# Designing an antibody Fv against a carrier domain-containing protein

The target is a carrier domain-containing protein from the Rhizobium/Agrobacterium group.

Target sequence: MRPAEREVVFSKRALAATITGIDSDDGADDMIVGLSLGEAILFVAEEAGIGASNAHVSYGESRTLSYTDCLSVYRDFGLSLKADAKS

Starting Fv, numbered sequentially along each chain: VH: QVQLQQSGPRLVRPSQTLSLTCAISGDSVNSKTNIWSWIRQSPSRGLEWLGRTRYSDSWRNYYAVSVKSRITVNPDTSRNQFTLQLNSVTPEDTALYYCARRLLIIRKGDEPEYWGQGTLVTVSS VL: QSALTQPASVSGSPGQSITISCTGTSSDDDILAFISWYQQHPDKAPKVLLYDTSRRPSGVSSRFSGSKSGNTASLTISGLQAEDQADYHCSSTVSPDVQVFGGGTKLTVL

This is the structural model for those sequences.
């Protein structure tokens, strides 16, 4: 993911986002709604290597972030995303 | 499994407060997986979202700009219900009022959003 | 004025397919963040047909499908039946704290 693309994702952090592809104990295809894009990136990146490796975060018209996309944004903007989530 | 039962007066005079109750069965109002909303419907404005409440570490309330100065949504954990209060009503507040539950986490087979039966409220002298 | 525009009415004959559009009034695709569609028969509460653009709750016929492209979400009803005659509403959850509705579309089955 290019630096400019990561910056655009960060600028849209307040939009509604949906997480899919998280493994659950039920084996169900769970869907997490009601989070902002920033909160969704934090959720996916901070569970790295456990159940989140197949996660996708959808937002906007048809934008989707893979697990590795979320990690890339988290690397650049993780502290800023955490500050926003606390407010 | 969740059921929403609405109650409240059907006629309210202008300048009074409109109060409606949504009683919940099959789930808890303070469950962290639920978002509780009020929506109204009128011929002139269609469906209009009014506000919501949600419990996490605390109750978080959000209201539509058009009614923000007059609206309060109150959860009541002891009665397992939530209420709508709309102050200083005018005839333009005449509408069919709905409460609704929306799931935060949607599993396969879930009903993601369920609406109450509706309460027609007329604001008139 | 609604932030989402729907046609006021559409019509079709039994067995046909029809599509109802839901277009953001801004060119920004952010208005279409989480799209839901509702069916409302006369004197009944709205019922969810689709959420997150195209996902169907259990018990909703596969004749109902959804898509999103550009600034427009679409509900398609295939194999139109008499009981499909109803009002159809789109909504978007723009952020966790904001929900908007379209003006609604009356579907008539001829």

Every structure and outcome here is a prediction, and none rests on a binding measurement.

## Candidate 1

In CDR-H3, heavy-chain Leu104 lies against target Gly34 and shares a backbone hydrogen bond with target Val33. What does Leu104→Met do to the starting design?

The candidate is far superior by the score and becomes the template, the design on which further swaps are made. Met104 keeps the hydrogen bond and now meets target Leu35, while light-chain Phe34 gains contact with target Thr18. A flexible, unbranched side chain probably fits this hydrophobic patch better.

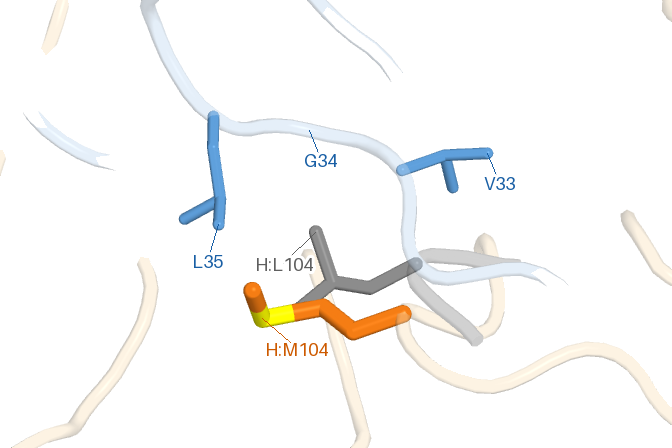
Heavy-chain Leu104→Met beside target Val33, Gly34 and Leu35, with the old side chain gray, the new one orange and target residues blue. Here and below, any dashes link polar atoms that lie close in one sampled model; the text follows the consensus of the predictions, so the two can differ.

## Candidate 2

Heavy-chain Met104 touches target Leu35, and light-chain Asp52 in CDR-L2 touches target Met31. How does Met104→Trp/Asp52→Trp fare?

The pair is predicted to be deleterious and is dropped. Trp104 contacts target Ile32 and Leu35, and Trp52 spans target Thr18, Thr20 and Met31. Despite the broader contact, either ring may be too bulky to sit comfortably.

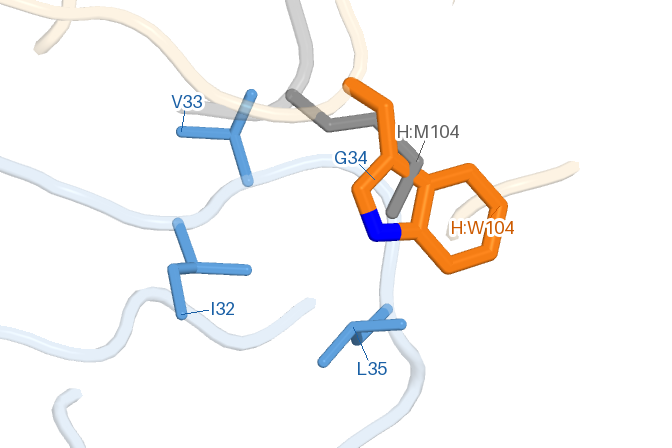
Heavy-chain Met104→Trp with target Ile32 through Leu35.

## Candidate 3

Light-chain Arg55 in CDR-L2 rests against target Met31. What follows from Arg55→Met?

This design is superior by the score and becomes the template. Met55 only grazes Met31, and light-chain Phe34 loses target Thr18, so the contacts do not explain the gain. Removing a charge beside a nonpolar residue may help.

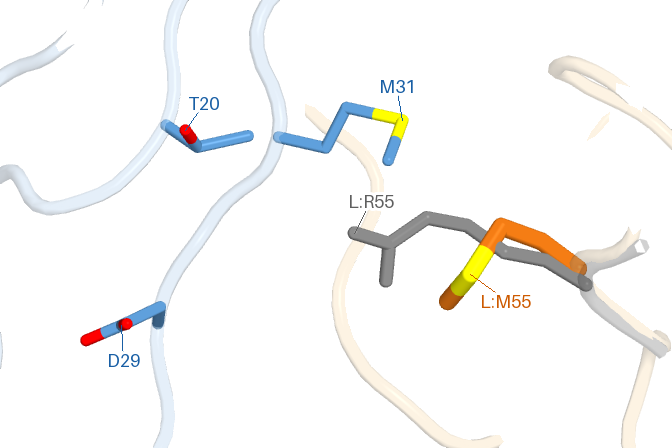
Light-chain Arg55→Met with target Thr20, Asp29 and Met31.

## Candidate 4

Heavy-chain Arg60 in CDR-H2 forms a salt bridge with target Glu39 and a hydrogen bond to the backbone of target Ala85. Light-chain Thr93 in CDR-L3 brushes target Ala16. How does Arg60→Ile/Thr93→Glu compare?

The pair is predicted to be beneficial, and both swaps enter the template. Ile60 gives up the arginine's bonds, while Glu93 settles against Ala16. Heavy-chain Tyr62 now hydrogen-bonds to Glu39, and heavy-chain Ile35 and Met104 reach target Gly34 and Ile32, respectively. The interface may seat better overall, though neither swap can be credited alone.

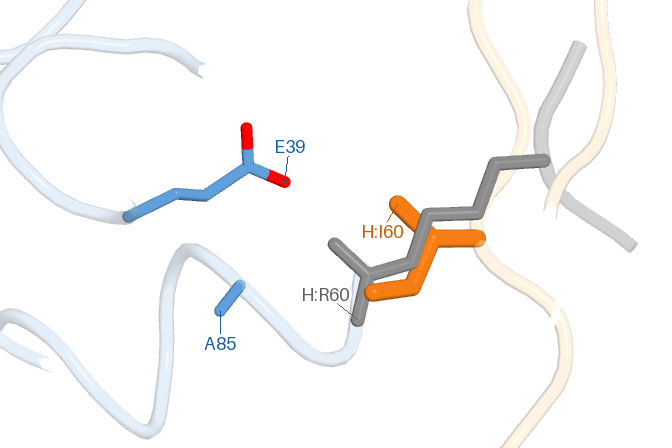
Heavy-chain Arg60→Ile with target Glu39 and Ala85.

## Candidate 5

Light-chain Asp30 in CDR-L1 contacts target Leu15 and forms a salt bridge with target Arg63, while light-chain Glu93 meets target Ala16. What is the effect of Asp30→Arg/Glu93→Ala?

The result is inferior by the score, so the template stands. Arg30 keeps Leu15 but loses the salt bridge, and Ala93 scarcely reaches Ala16. Repulsion from Arg63, looser packing at Ala16 or both could be responsible.

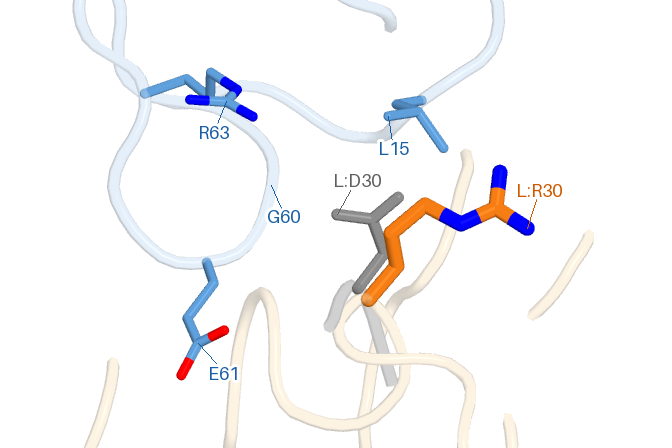
Light-chain Asp30→Arg with target Leu15, Gly60, Glu61 and Arg63.

## Candidate 6

Heavy-chain Ile106 in CDR-H3 pairs its backbone with target Met31 and leans on target Val33, while light-chain Met55 skims Met31. Does Ile106→Leu/Met55→Phe help?

Together the swaps are predicted to be deleterious, and neither is kept. Leu106 retains the old contacts and adds packing with Met31, but Phe55 finds no lasting partner. Light-chain Asp52 loses Met31 and heavy-chain Met104 loses target Ile32, suggesting a disturbed fit along this loop.

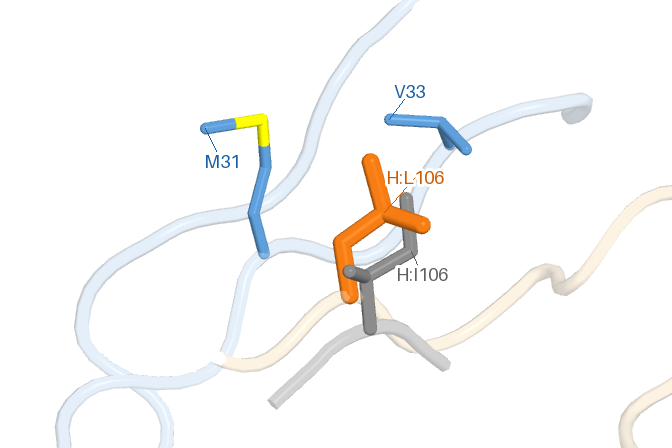
Heavy-chain Ile106→Leu with target Met31 and Val33.

## Candidate 7

Light-chain Asp29 in CDR-L1 makes marginal contact with target Glu61. What does the charge reversal Asp29→Lys bring?

It is predicted to be neutral, leaving the template unchanged. Lys29 stays at the fringe of Glu61 and forms no salt bridge, so the opposite charges are probably too loosely associated to matter.

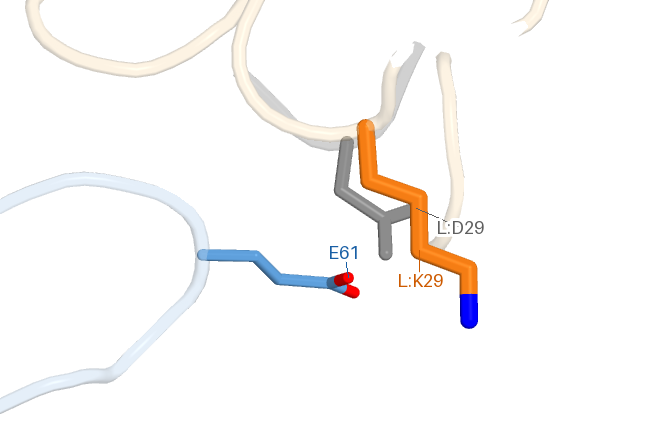
Light-chain Asp29→Lys with target Glu61.

## Candidate 8

Light-chain Phe34 in CDR-L1 sits against target Val33, and light-chain Glu93 against target Ala16. How does Phe34→Met/Glu93→Thr turn out?

By the score it is inferior, and it is set aside. Met34 only brushes target Ala16, Thr18 and Val33, and Thr93 hardly meets Ala16. Weaker packing is the likely cost, though its division between the two sites is unknown.

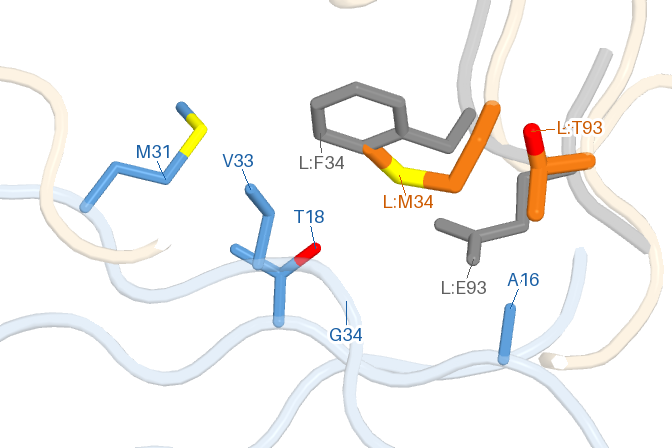
Light-chain Phe34→Met/Glu93→Thr with target Ala16, Thr18 and Val33.

## Candidate 9

In CDR-L3, light-chain Pro96 lies against target Leu35 and Ser36. What happens with Pro96→Met?

The candidate is about level with the template, which stays. Met96 keeps both contacts and adds target Ala16 and Gly34. Losses elsewhere may cancel this, as heavy-chain Ile35 leaves Gly34 and heavy-chain Met104 leaves target Ile32.

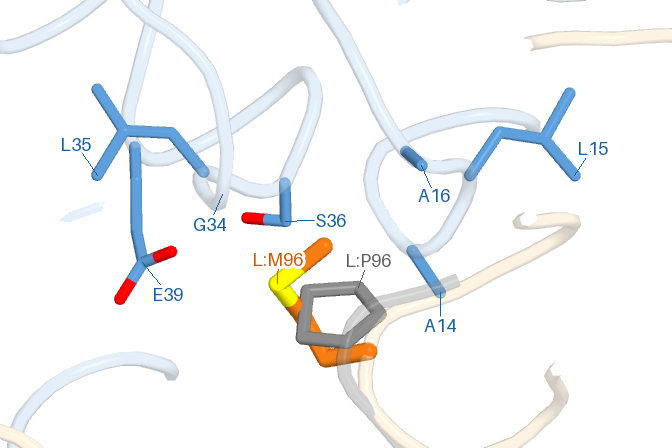
Light-chain Pro96→Met with target Ala16, Gly34, Leu35 and Ser36.

## Candidate 10

With light-chain Pro96 still against target Leu35 and Ser36, what happens with Pro96→Asp?

This swap is predicted to be strongly deleterious and is discarded. Asp96 gains a backbone hydrogen bond with target Ala14 but abandons Leu35 and Ser36. Since methionine is tolerated, the site probably needs nonpolar packing more than the proline ring itself.

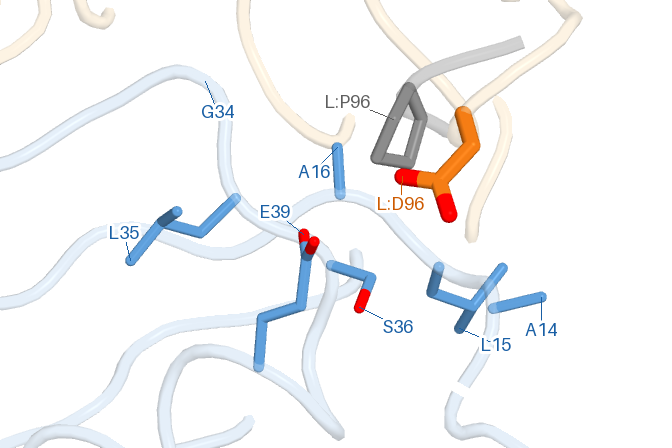
Light-chain Pro96→Asp with target Ala14, Leu35, Ser36 and Glu39.

## Candidate 11

Light-chain Leu32 in CDR-L1 has no stable contact with the target. Does Leu32→Gly matter?

The predicted effect is neutral, and the template keeps leucine. Gly32 also stays clear of the target. Light-chain Asp30 loses target Leu15 and its salt bridge with target Arg63, which suggests that these contacts are dispensable.

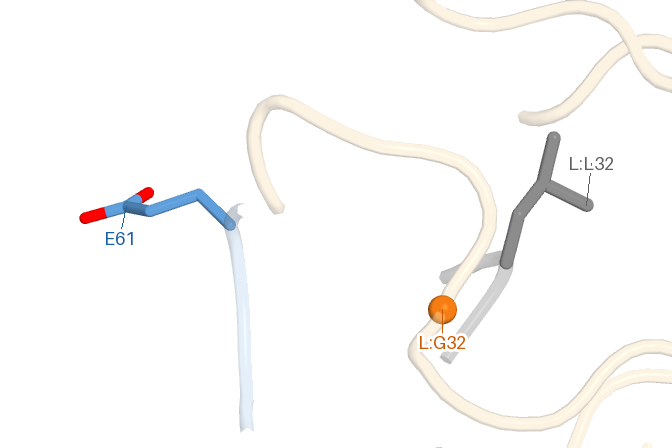
Light-chain Leu32→Gly with target Glu61.

## Candidate 12

In CDR-L3, light-chain Val94 shares a backbone hydrogen bond with target Ala16, and light-chain Ser95 touches target Leu15. Where does Val94→Lys/Ser95→Asn land?

It is far inferior by the score and goes no further. Lys94 keeps the bond and reaches Leu15, but Asn95 makes only glancing contacts. Heavy-chain Ile35 and Arg52 lose target Gly34, and heavy-chain Tyr62 loses its hydrogen bond to target Glu39. One or both swaps may shift the target away from the heavy chain.

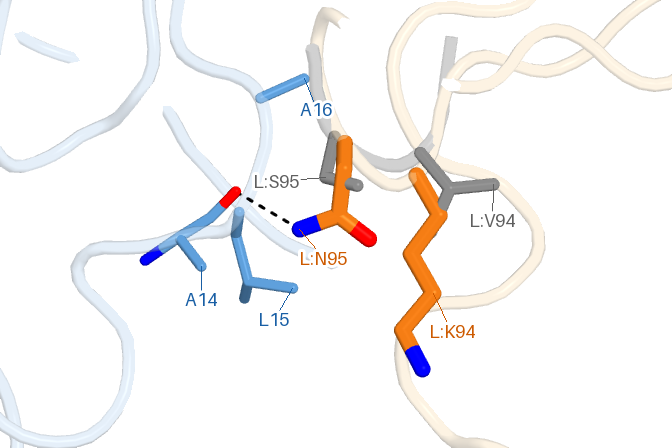
Light-chain Val94→Lys/Ser95→Asn with target Ala14, Leu15 and Ala16.

## Candidate 13

Light-chain Leu32 lacks a steady partner on the target. What comes of Leu32→Lys?

The score is essentially unchanged, and the swap is not adopted. Lys32 touches target Glu61 without forming a salt bridge, while light-chain Asp30 loses its bridge to target Arg63. As with glycine, this position appears permissive.

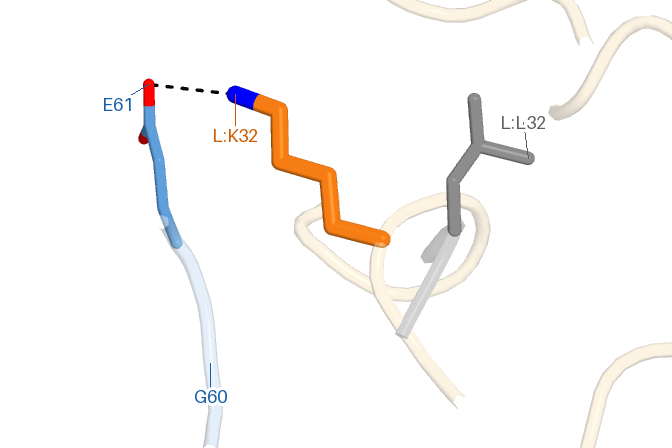
Light-chain Leu32→Lys with target Gly60 and Glu61.

## Candidate 14

Light-chain Ala33 in CDR-L1 lightly touches target Gly60. How does Ala33→Asp perform?

It is predicted to be neutral, so alanine stays. Asp33 hydrogen-bonds to the Gly60 backbone, but this may only repay the cost of stripping water from the carboxylate.

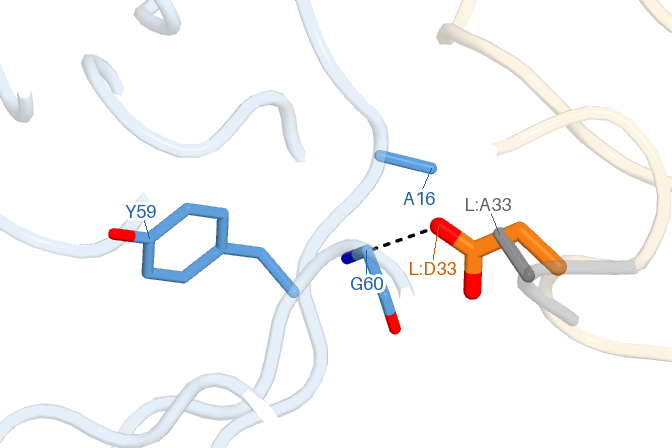
Light-chain Ala33→Asp with target Ala16, Tyr59 and Gly60.

## Candidate 15

Heavy-chain Met104 contacts target Ile32 and Leu35, heavy-chain Ile106 contacts target Val33, and both bond to the target backbone. What results from Met104→Tyr/Ile106→Ala?

The prediction is strongly deleterious, and the template holds. Both backbone bonds survive and Tyr104 touches Ile32, Val33 and Leu35, but Ala106 no longer reaches Val33. Heavy-chain Ile35 and Arg52 lose target Gly34, and heavy-chain Arg54 loses its salt bridge with target Glu39. Added bulk at 104, a gap at 106 or both may unseat the loop.

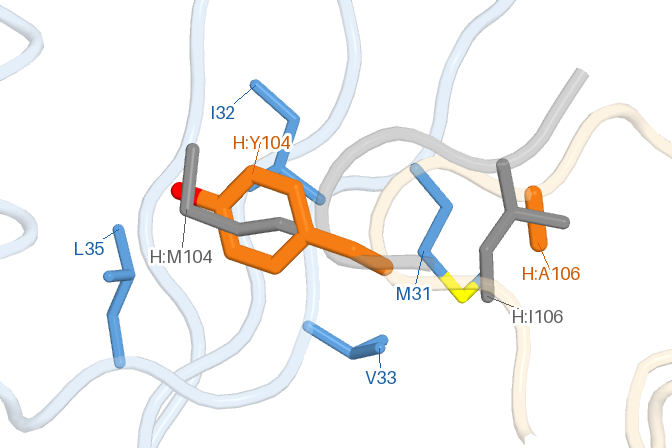
Heavy-chain Met104→Tyr/Ile106→Ala with target Met31, Ile32, Val33 and Leu35.

## Candidate 16

Heavy-chain Arg102 in CDR-H3 grazes target Val33 and Gly34, as light-chain Met55 does target Met31. How does Arg102→Glu/Met55→Arg compare?

It roughly ties with the template and is not carried forward. Glu102 has no persistent target contact, and Arg55 again rests on Met31. Because methionine is favored over arginine in candidate 3, Glu102 may be offsetting a loss, but its effect is not isolated.

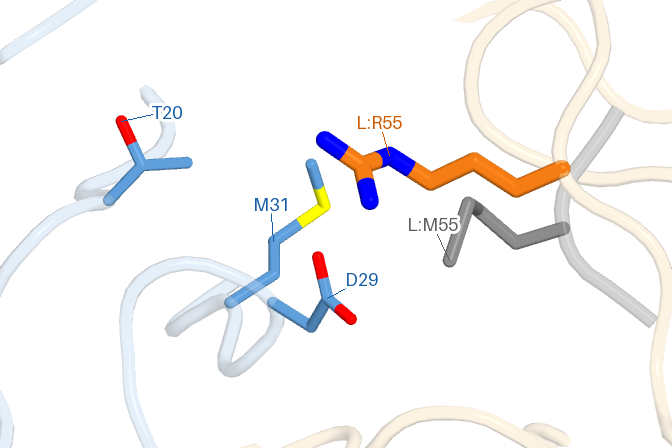
Light-chain Met55→Arg with target Thr20, Asp29 and Met31.

## Candidate 17

Heavy-chain Arg54 in CDR-H2 forms a salt bridge with target Glu39. What does Arg54→Tyr do?

The candidate is inferior by the score, so arginine remains. Tyr54 offers Glu39 an uncharged hydrogen bond, probably a weaker substitute. Heavy-chain Ile35 and Met104 also lose target Gly34 and Ile32, respectively.

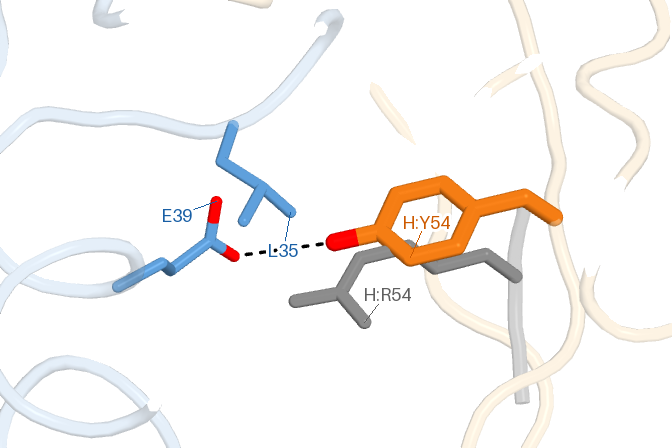
Heavy-chain Arg54→Tyr with target Leu35 and Glu39.

## What this target wants from a binder

The best design is candidate 4, carrying heavy-chain Arg60→Ile/Leu104→Met and light-chain Arg55→Met/Thr93→Glu. It is far superior to the start by the score, and its interface is modelled with confidence.

Final sequence: VH: QVQLQQSGPRLVRPSQTLSLTCAISGDSVNSKTNIWSWIRQSPSRGLEWLGRTRYSDSWINYYAVSVKSRITVNPDTSRNQFTLQLNSVTPEDTALYYCARRLMIIRKGDEPEYWGQGTLVTVSS VL: QSALTQPASVSGSPGQSITISCTGTSSDDDILAFISWYQQHPDKAPKVLLYDTSMRPSGVSSRFSGSKSGNTASLTISGLQAEDQADYHCSSEVSPDVQVFGGGTKLTVL

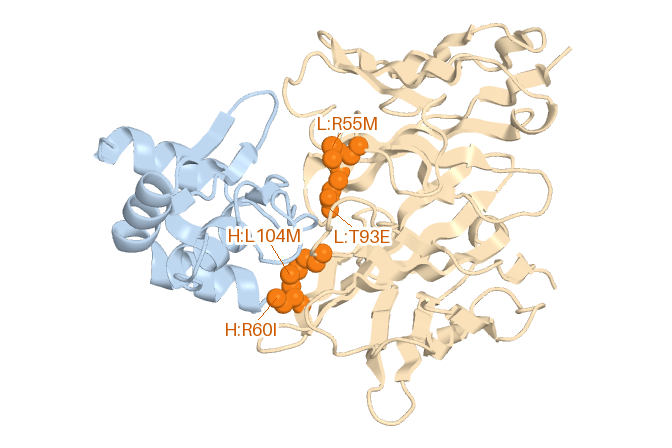
The final complex, with the target pale blue, the binder pale orange and side chains that differ from the start as orange spheres.

The predictions favor backbone pairing and hydrophobic packing along the target loop from Met31 to Leu35. Heavy-chain Met104, the clearest single gain, and Ile106 provide both. Light-chain Phe34 and a nonpolar residue at light-chain 96 flank them, and methionine suits light-chain 55.

Around this core, the favored design places heavy-chain Arg54 and Tyr62 at target Glu39, and light-chain Glu93, Val94 and Ser95 along target Leu15 and Ala16. Heavy-chain Ile60 is supported only in combination with light-chain Glu93. Light-chain 29, 32 and 33 tolerate the swaps tried but gain nothing from them.

The predictions argue against aspartate at light-chain 96 and tyrosine at heavy-chain 54. With less certainty, because the swaps come in pairs, they also disfavor aromatic rings at heavy-chain 104, shortening heavy-chain 106, and replacing light-chain Val94 and Ser95. Added contacts are not enough by themselves, particularly when the fit elsewhere loosens.